A nanobody against a Spirochaetota HMA domain

The starting design was a nanobody modelled against an HMA domain-containing protein from Spirochaetota, where it lay across a helix and the neighbouring strand. All structures and binding outcomes here were computed, and none was measured.

Target, possibly one domain of the full protein: MQEISLTLIKNSKSDLNRLNHTLENMEGLYEFNISKEENHLTAKIDQKLNAQHLINEINIHTGYKAF

Starting nanobody: QVQLVESGGGSVQAGGSLRLSCAASGNISNIINMGWFRQAPGKEREGVAALNVYISSTYYADSVKGRFTVSLDNAKNTVYLQMNSLKPEDTALYYCAAAWSADRRYRLDPSKYDYWGQGTQVTVSA

Modelled complex:
Amino acid sequence: MQEISLTLIKNSKSDLNRLNHTLENMEGLYEFNISKEENHLTAKIDQKLNAQHLINEINIHTGYKAF
Amino acid sequence: QVQLVESGGGSVQAGGSLRLSCAASGNISNIINMGWFRQAPGKEREGVAALNVYISSTYYADSVKGRFTVSLDNAKNTVYLQMNSLKPEDTALYYCAAAWSADRRYRLDPSKYDYWGQGTQVTVSA
């Protein structure tokens, strides 16, 4: 298990419900925290979850930009 | 700086119903999970029900599935626990708790919660 940190950029399309739905349904993601300002995400993930895959899913489904 | 205030506890006969409320206030914008826990005399605190405050996902202890329902009123920042078909073994001090992290493996683990209310007593007589 590894811990990663991502920067989030919020814009007019960003949606916390979609972000939570994406994270809650991500296989191999165990624990997450979203900062109050919605500009930072920490996550604990396992070996079967590539960090770039997590970034891609956030960018596709949530309206945030992750990197 | 999160405050949680429980209400709605009381005494009922077995088979009865109660609805607990937990009003959250303070710096709550980063809270992801909220839940209900209980502690009976001589026992460890145990998880009862929890939810992710942004989506409809709910989680229950096996002992309460089908009888208890956790829900959220976002407009009032209030989490409810509807308790139906109450049994004497449900007698306990019930606590509301909140977490700024969501651990998908341990939704009902007290160690994963950061803020706690004072508790409200539920007593179920035979």

Numbering runs sequentially along each chain, not by an antibody scheme. The binder's CDR2 sat on the target helix from L16 to E24, CDR3 followed the target strand from Y30 to N33, and CDR1 reached the target's F32 and K36. Each step was made on the best design so far, the parent, and compared with it.

Step 1. R104->P changed a CDR3 arginine whose side chain hydrogen-bonded to the backbone of target E24, M26 and L29. It also rested against E24, L29 and Y30 and paired its own backbone with Y30. With proline adopted, the target was predicted to be held far more weakly. No reliable pose emerged, and the parent stayed. Proline has neither a hydrogen-bonding side chain nor a backbone NH, so it probably could sustain little of that network.

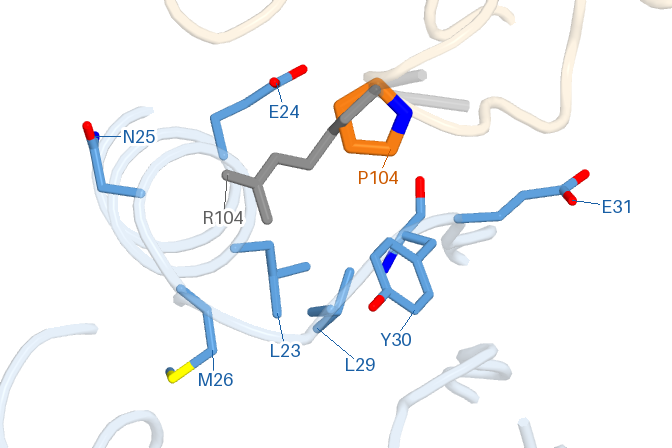
R104->P laid onto the parent's pose near target E24, M26, L29 and Y30, with the old side chain gray, the new one orange and target residues blue. In every panel, a dashed line is a polar contact in that particular model; the text goes by what most predictions agree on, which may be fewer bonds.

Step 2. N27->D altered a CDR1 residue that lay against target K36. Following the substitution, the complex was predicted to be more stable, and this became the parent. D27 kept the contact and added a salt bridge to K36. Aspartate is nearly the same shape as asparagine, so the gain plausibly came from placing a negative charge beside the lysine.

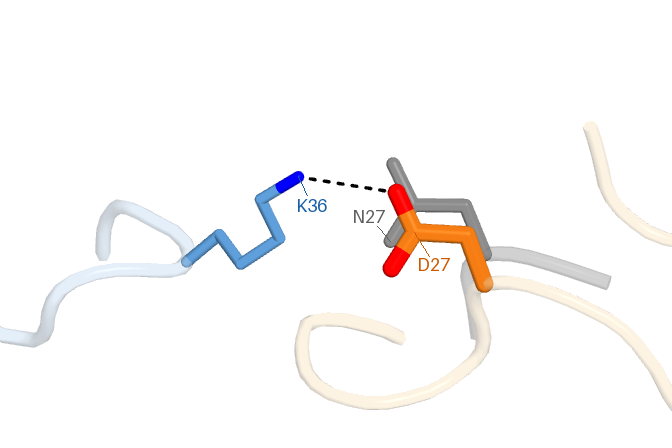
N27->D beside target K36.

Step 3. I55->T/W100->R changed a CDR2 isoleucine lying on target N20, H21 and E24, and a CDR3 tryptophan with a backbone hydrogen bond to target N33. Swapped into the parent, the pair severely impaired predicted binding and was dropped. R100 kept the backbone bond, but T55 no longer reached E24, and binder R104 lost touch with target L29. This step alone could not apportion the damage.

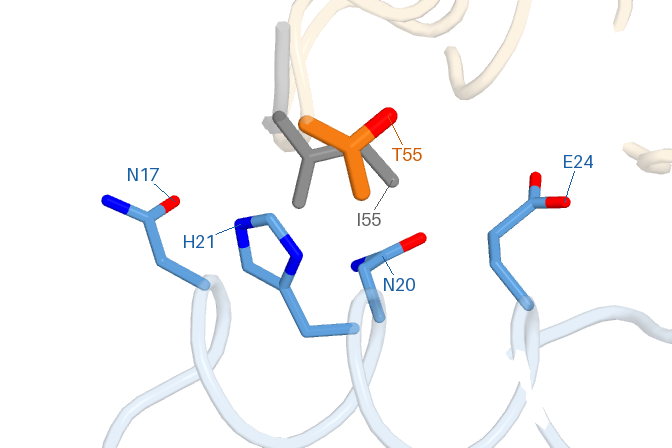
I55->T with target N17, N20, H21 and E24.

Step 4. R104->M returned to the arginine bonded to the target backbone at E24, M26 and L29. The mutant was classed as strongly reducing predicted affinity and was set aside. It gave no dependable pose. Methionine is long and keeps a normal backbone, so the result pointed to the missing guanidinium group, which can donate hydrogen bonds to carbonyls around the end of a helix.

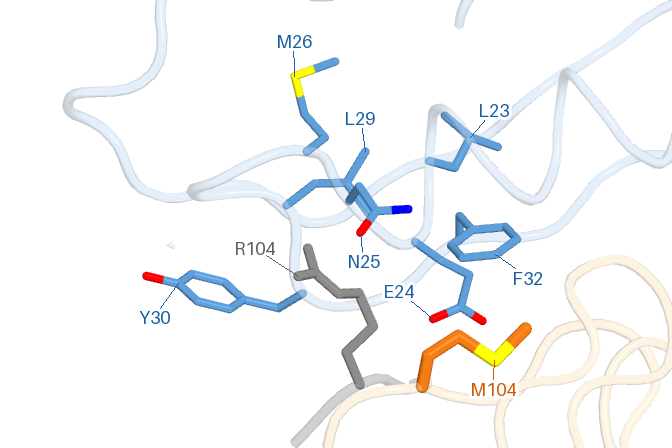
R104->M laid onto the parent's pose, near target E24, M26, L29 and Y30.

Step 5. I55->T was made alone, at the contact with target N20, H21 and E24. Owing to it, the modelled complex weakened greatly, and the parent stood. T55 again missed E24, binder N52 lost its hydrogen bond to N20, and binder R104 no longer rested on L29 or Y30. The smaller, more polar threonine probably covered the helix less well, and it could by itself account for the loss in step 3.

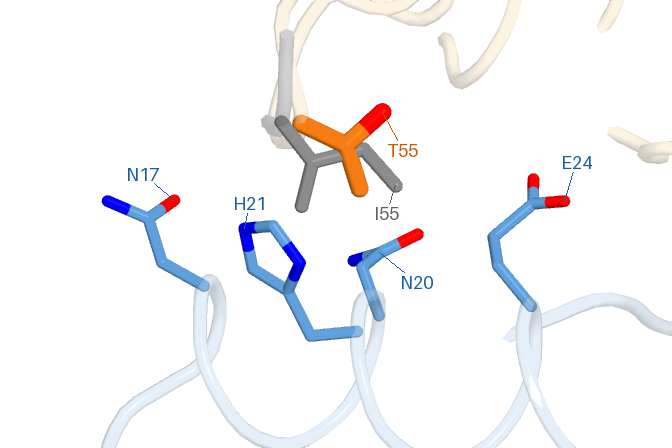
I55->T against target N17, N20, H21 and E24.

Step 6. N30->D/W100->R combined a CDR1 residue touching target K36 with the CDR3 residue backbone-bonded to target N33. With both in place, the target was predicted to be held more tightly, and both were carried forward. D30 still touched K36, without a salt bridge, and R100 kept the backbone bond. Extra negative charge near the lysine may have helped, but the contacts at both positions were unchanged and neither substitution could be credited alone.

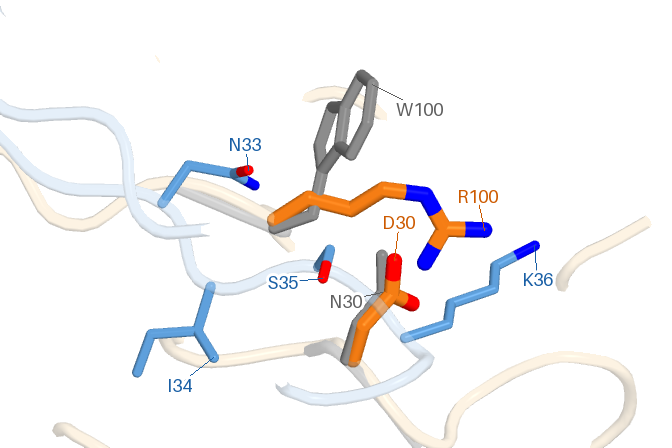
N30->D/W100->R with target N33, I34, S35 and K36.

Step 7. I55->T was tried on the new parent, where the isoleucine still covered target N20, H21 and E24. The resulting complex was computed to be much less stable and was not kept. T55 once more lost E24, and binder I32 lost a contact with target I34. The secondary losses varied between backgrounds, so the recurring gap at E24 seemed the likelier cause.

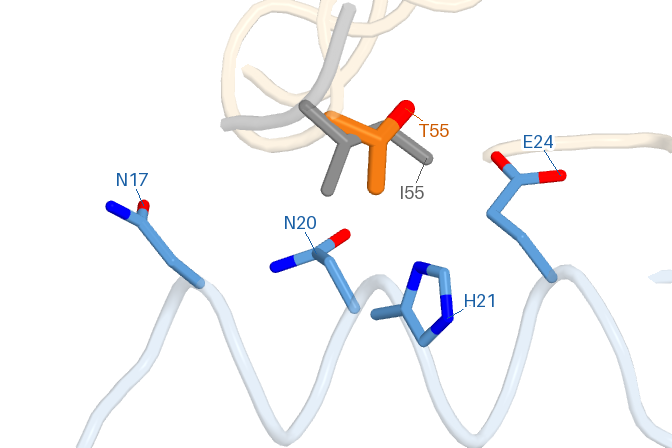
I55->T beside target N17, N20, H21 and E24.

Step 8. D103->Y replaced a CDR3 aspartate that touched target E31 despite their like charges. In the parent, this change sharply impaired predicted binding, so D103 stayed. Y103 still touched E31, but binder I32 lost target I34, and binder R104 lost L29 and Y30. Any relief from charge repulsion was apparently outweighed, perhaps because the bulky ring disturbed the seating of CDR3.

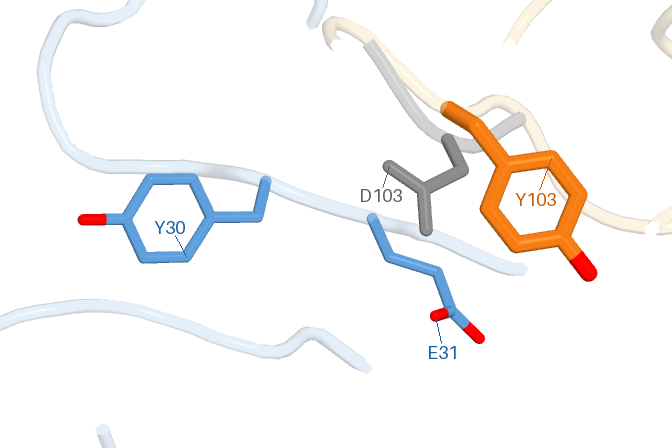
D103->Y near target Y30 and E31.

Step 9. R107->L changed the CDR3 arginine that formed a salt bridge with target E24. The mutant ranked as far lower in predicted affinity and was discarded. The model could not place it with any certainty. Leucine cannot pair with a carboxylate, which suggested that the salt bridge helped fix CDR3 against the helix.

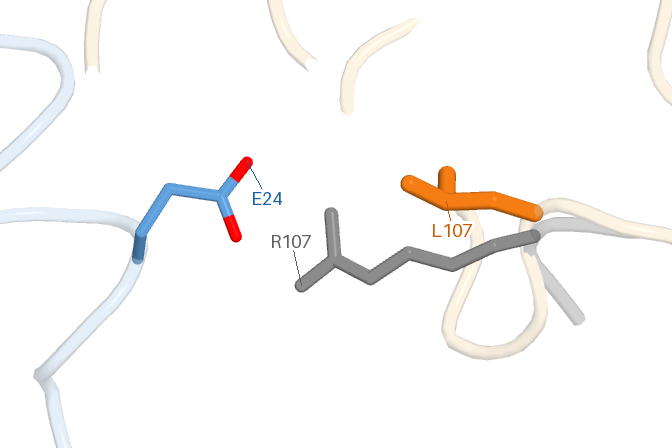
R107->L laid onto the parent's pose, with target E24.

Step 10. S29->E altered a CDR1 serine that only grazed target K36. With this substitution the modelled complex held about as well as before, and the parent was retained. E29 likewise only brushed the lysine. With D27 and D30 already there, another acid at the margin probably had little to add.

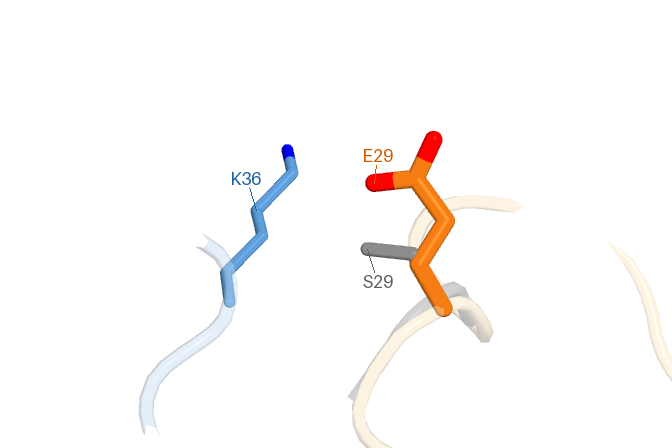
S29->E near target K36.

Step 11. Y54->I changed a CDR2 tyrosine lying across target L16, N17 and N20. With isoleucine there, the target was expected to be held far more weakly, and Y54 remained. I54 still touched L16 and N20 and made a backbone hydrogen bond to N17, while binder R105 lost target M1. The broad aromatic ring probably covered this part of the helix better than a short branched chain could.

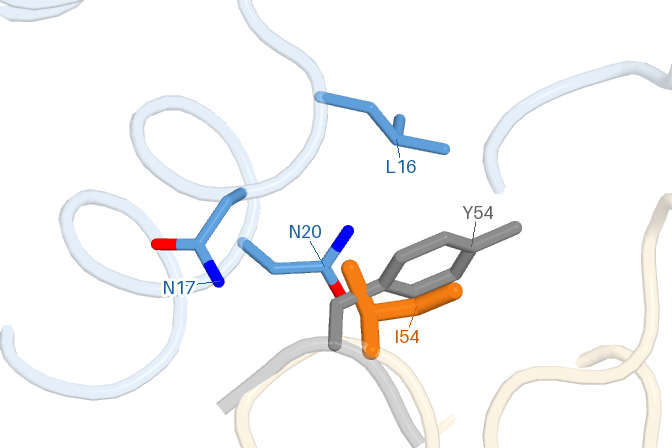
Y54->I against target L16, N17 and N20.

Step 12. I55->R put a long, charged side chain where isoleucine met target N20, H21 and E24. Following it, the predicted complex was far less stable, and the parent was unchanged. No trustworthy pose was found. An arginine near E24 might look attractive, but together with the threonine results this suggested that the site preferred a nonpolar residue of about isoleucine's size.

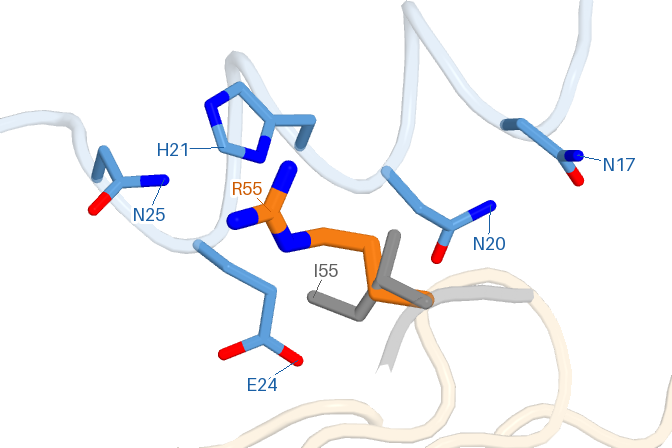
I55->R laid onto the parent's pose, near target N20, H21, E24 and N25.

Step 13. N33->T changed a binder CDR1 residue that had no consistent contact with the target. Introduced into the parent, it boosted predicted binding and was carried forward. T33 made no steady contact either, but binder R105 gained a salt bridge to target E31, while binder R104 stopped resting on L29. The effect was presumably indirect, perhaps through the way the binder's loops were supported.

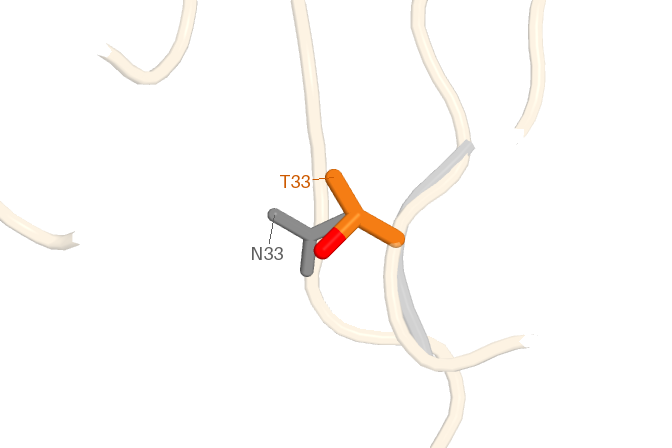
N33->T in the binder, with no target residue close enough to be drawn.

Step 14. D103->Y was tried on this parent, where the aspartate still sat against target E31. The mutant fell in the strongly affinity-reducing class by prediction and was not adopted. Y103 touched E31 and binder R104 gained a salt bridge to target E27, but binder D27 no longer lay against K36, and binder R105 lost both M1 and its bridge to E31. As in step 8, the ring seemed to unsettle contacts beyond its own.

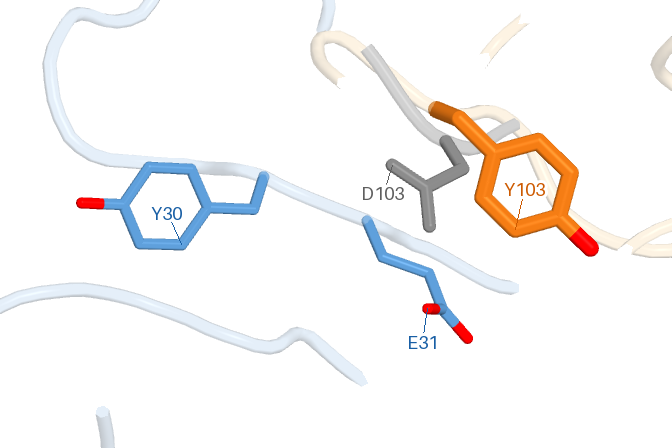
D103->Y beside target Y30 and E31.

Step 15. I55->T/R104->M changed both the isoleucine on target N20, H21 and E24 and the arginine bonded to the backbone of E24, M26 and L29. Owing to the pair, the computed complex weakened greatly, and the parent stood. The nanobody took a different pose, with T55 hydrogen-bonded to target E31 and touching K44. M104 lay against target E31 and N33 and paired its backbone with F32. Losing both holds probably let the binder slip from its original position.

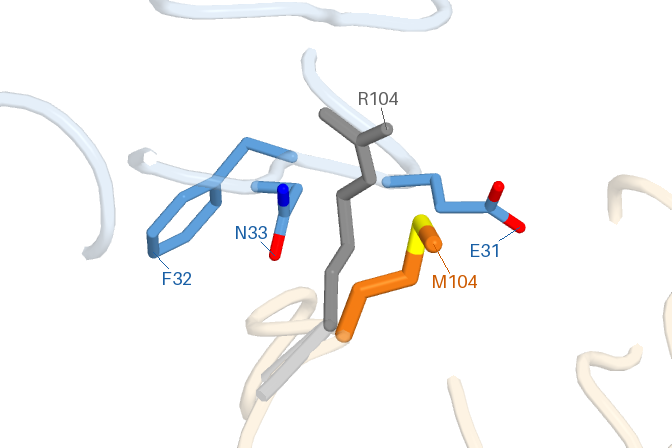
R104->M with target E31, F32 and N33, the old binder laid onto the new pose.

Step 16. S29->D/R104->M changed the serine grazing target K36 and the arginine bonded to the backbone around the helix end. With both adopted, the target was predicted to be held more weakly, so neither was kept. D29 now touched K36 while binder D27 lost that contact, and binder Y59 gained a hydrogen bond to E24. Binder R105 lost M1 and its bridge to E31. M104 kept the backbone pairing with Y30 and lay against E24, L29, Y30 and F32, but nonpolar contact apparently could not replace the arginine's hydrogen bonds.

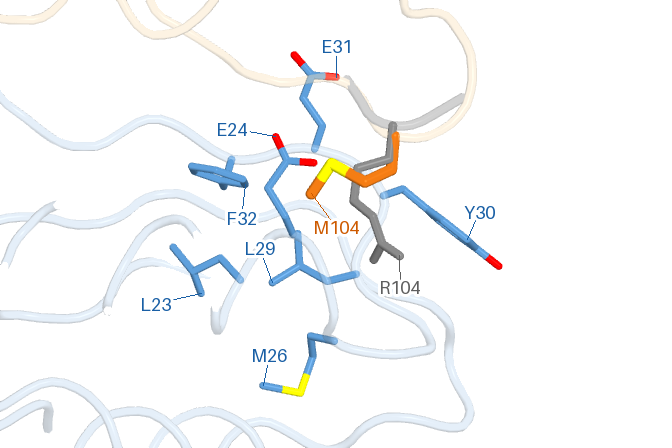
R104->M among target E24, M26, L29, Y30 and F32.

Step 17. D103->Y/R104->M changed the aspartate beside target E31 and the adjacent arginine bonded to E24, M26 and L29. Following the two substitutions, the complex was predicted to be less stable, and the parent stayed. Y103 touched E31, and M104 spread over E24 and L29 to F32, still paired with Y30. Binder N52 and S57 gained contacts with E24, but R107 lost its salt bridge there, and R105 lost M1 and its bridge to E31. The lost polar bonds probably cost more than the added surface supplied. The contacts did not explain why the drop was milder than for either substitution alone.

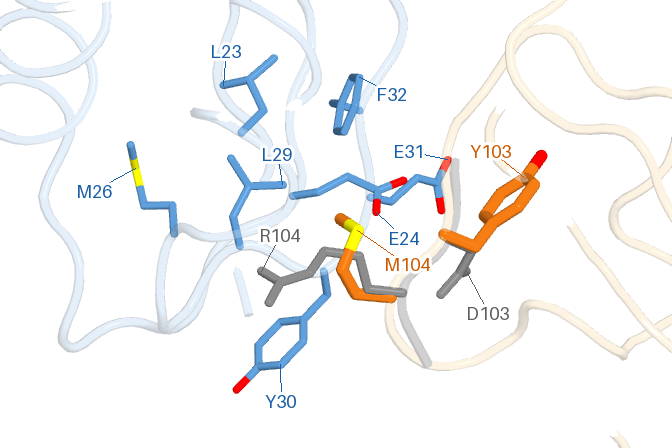
D103->Y/R104->M near target E24, L29, Y30, E31 and F32.

The best design overall came from step 13 and carried N27->D/N30->D/N33->T/W100->R. Its predicted binding was far better than that of the start, and its interface was modelled with confidence.

Final nanobody: QVQLVESGGGSVQAGGSLRLSCAASGDISDIITMGWFRQAPGKEREGVAALNVYISSTYYADSVKGRFTVSLDNAKNTVYLQMNSLKPEDTALYYCAAARSADRRYRLDPSKYDYWGQGTQVTVSA

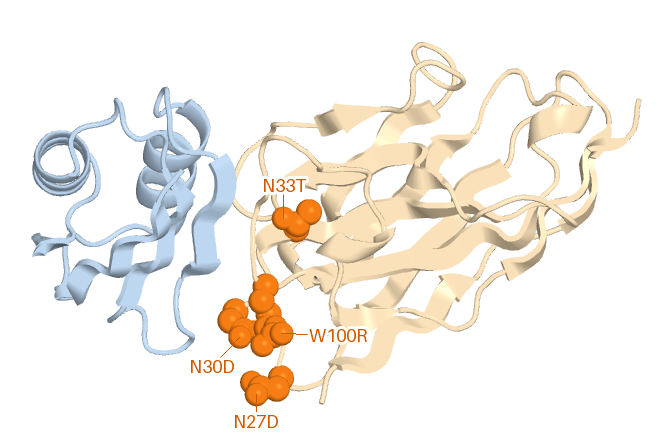
The whole final complex, with the target pale blue, the binder pale orange and the side chains that differ from the start as orange spheres.

For this target, the predictions favored a polar anchor at the end of the helix: binder R104 hydrogen-bonded to the backbone of target E24, M26 and L29, and binder R107 paired with E24. Along the helix they favored an aromatic ring at binder position 54 and a mid-sized nonpolar side chain at 55. On the strand, the best model kept binder backbone bonds to target Y30, F32 and N33, with binder R105 and K112 paired with target E31.

The gains came from around this core: an aspartate at binder position 27 facing target K36, D30 and R100 as a pair, and a threonine at binder position 33. A further acid at 29 brought no predicted benefit. The predictions argued against proline or methionine at 104, leucine at 107, isoleucine at 54, and threonine or arginine at 55. They also disfavored tyrosine at 103, even though the small aspartate there faced a like charge.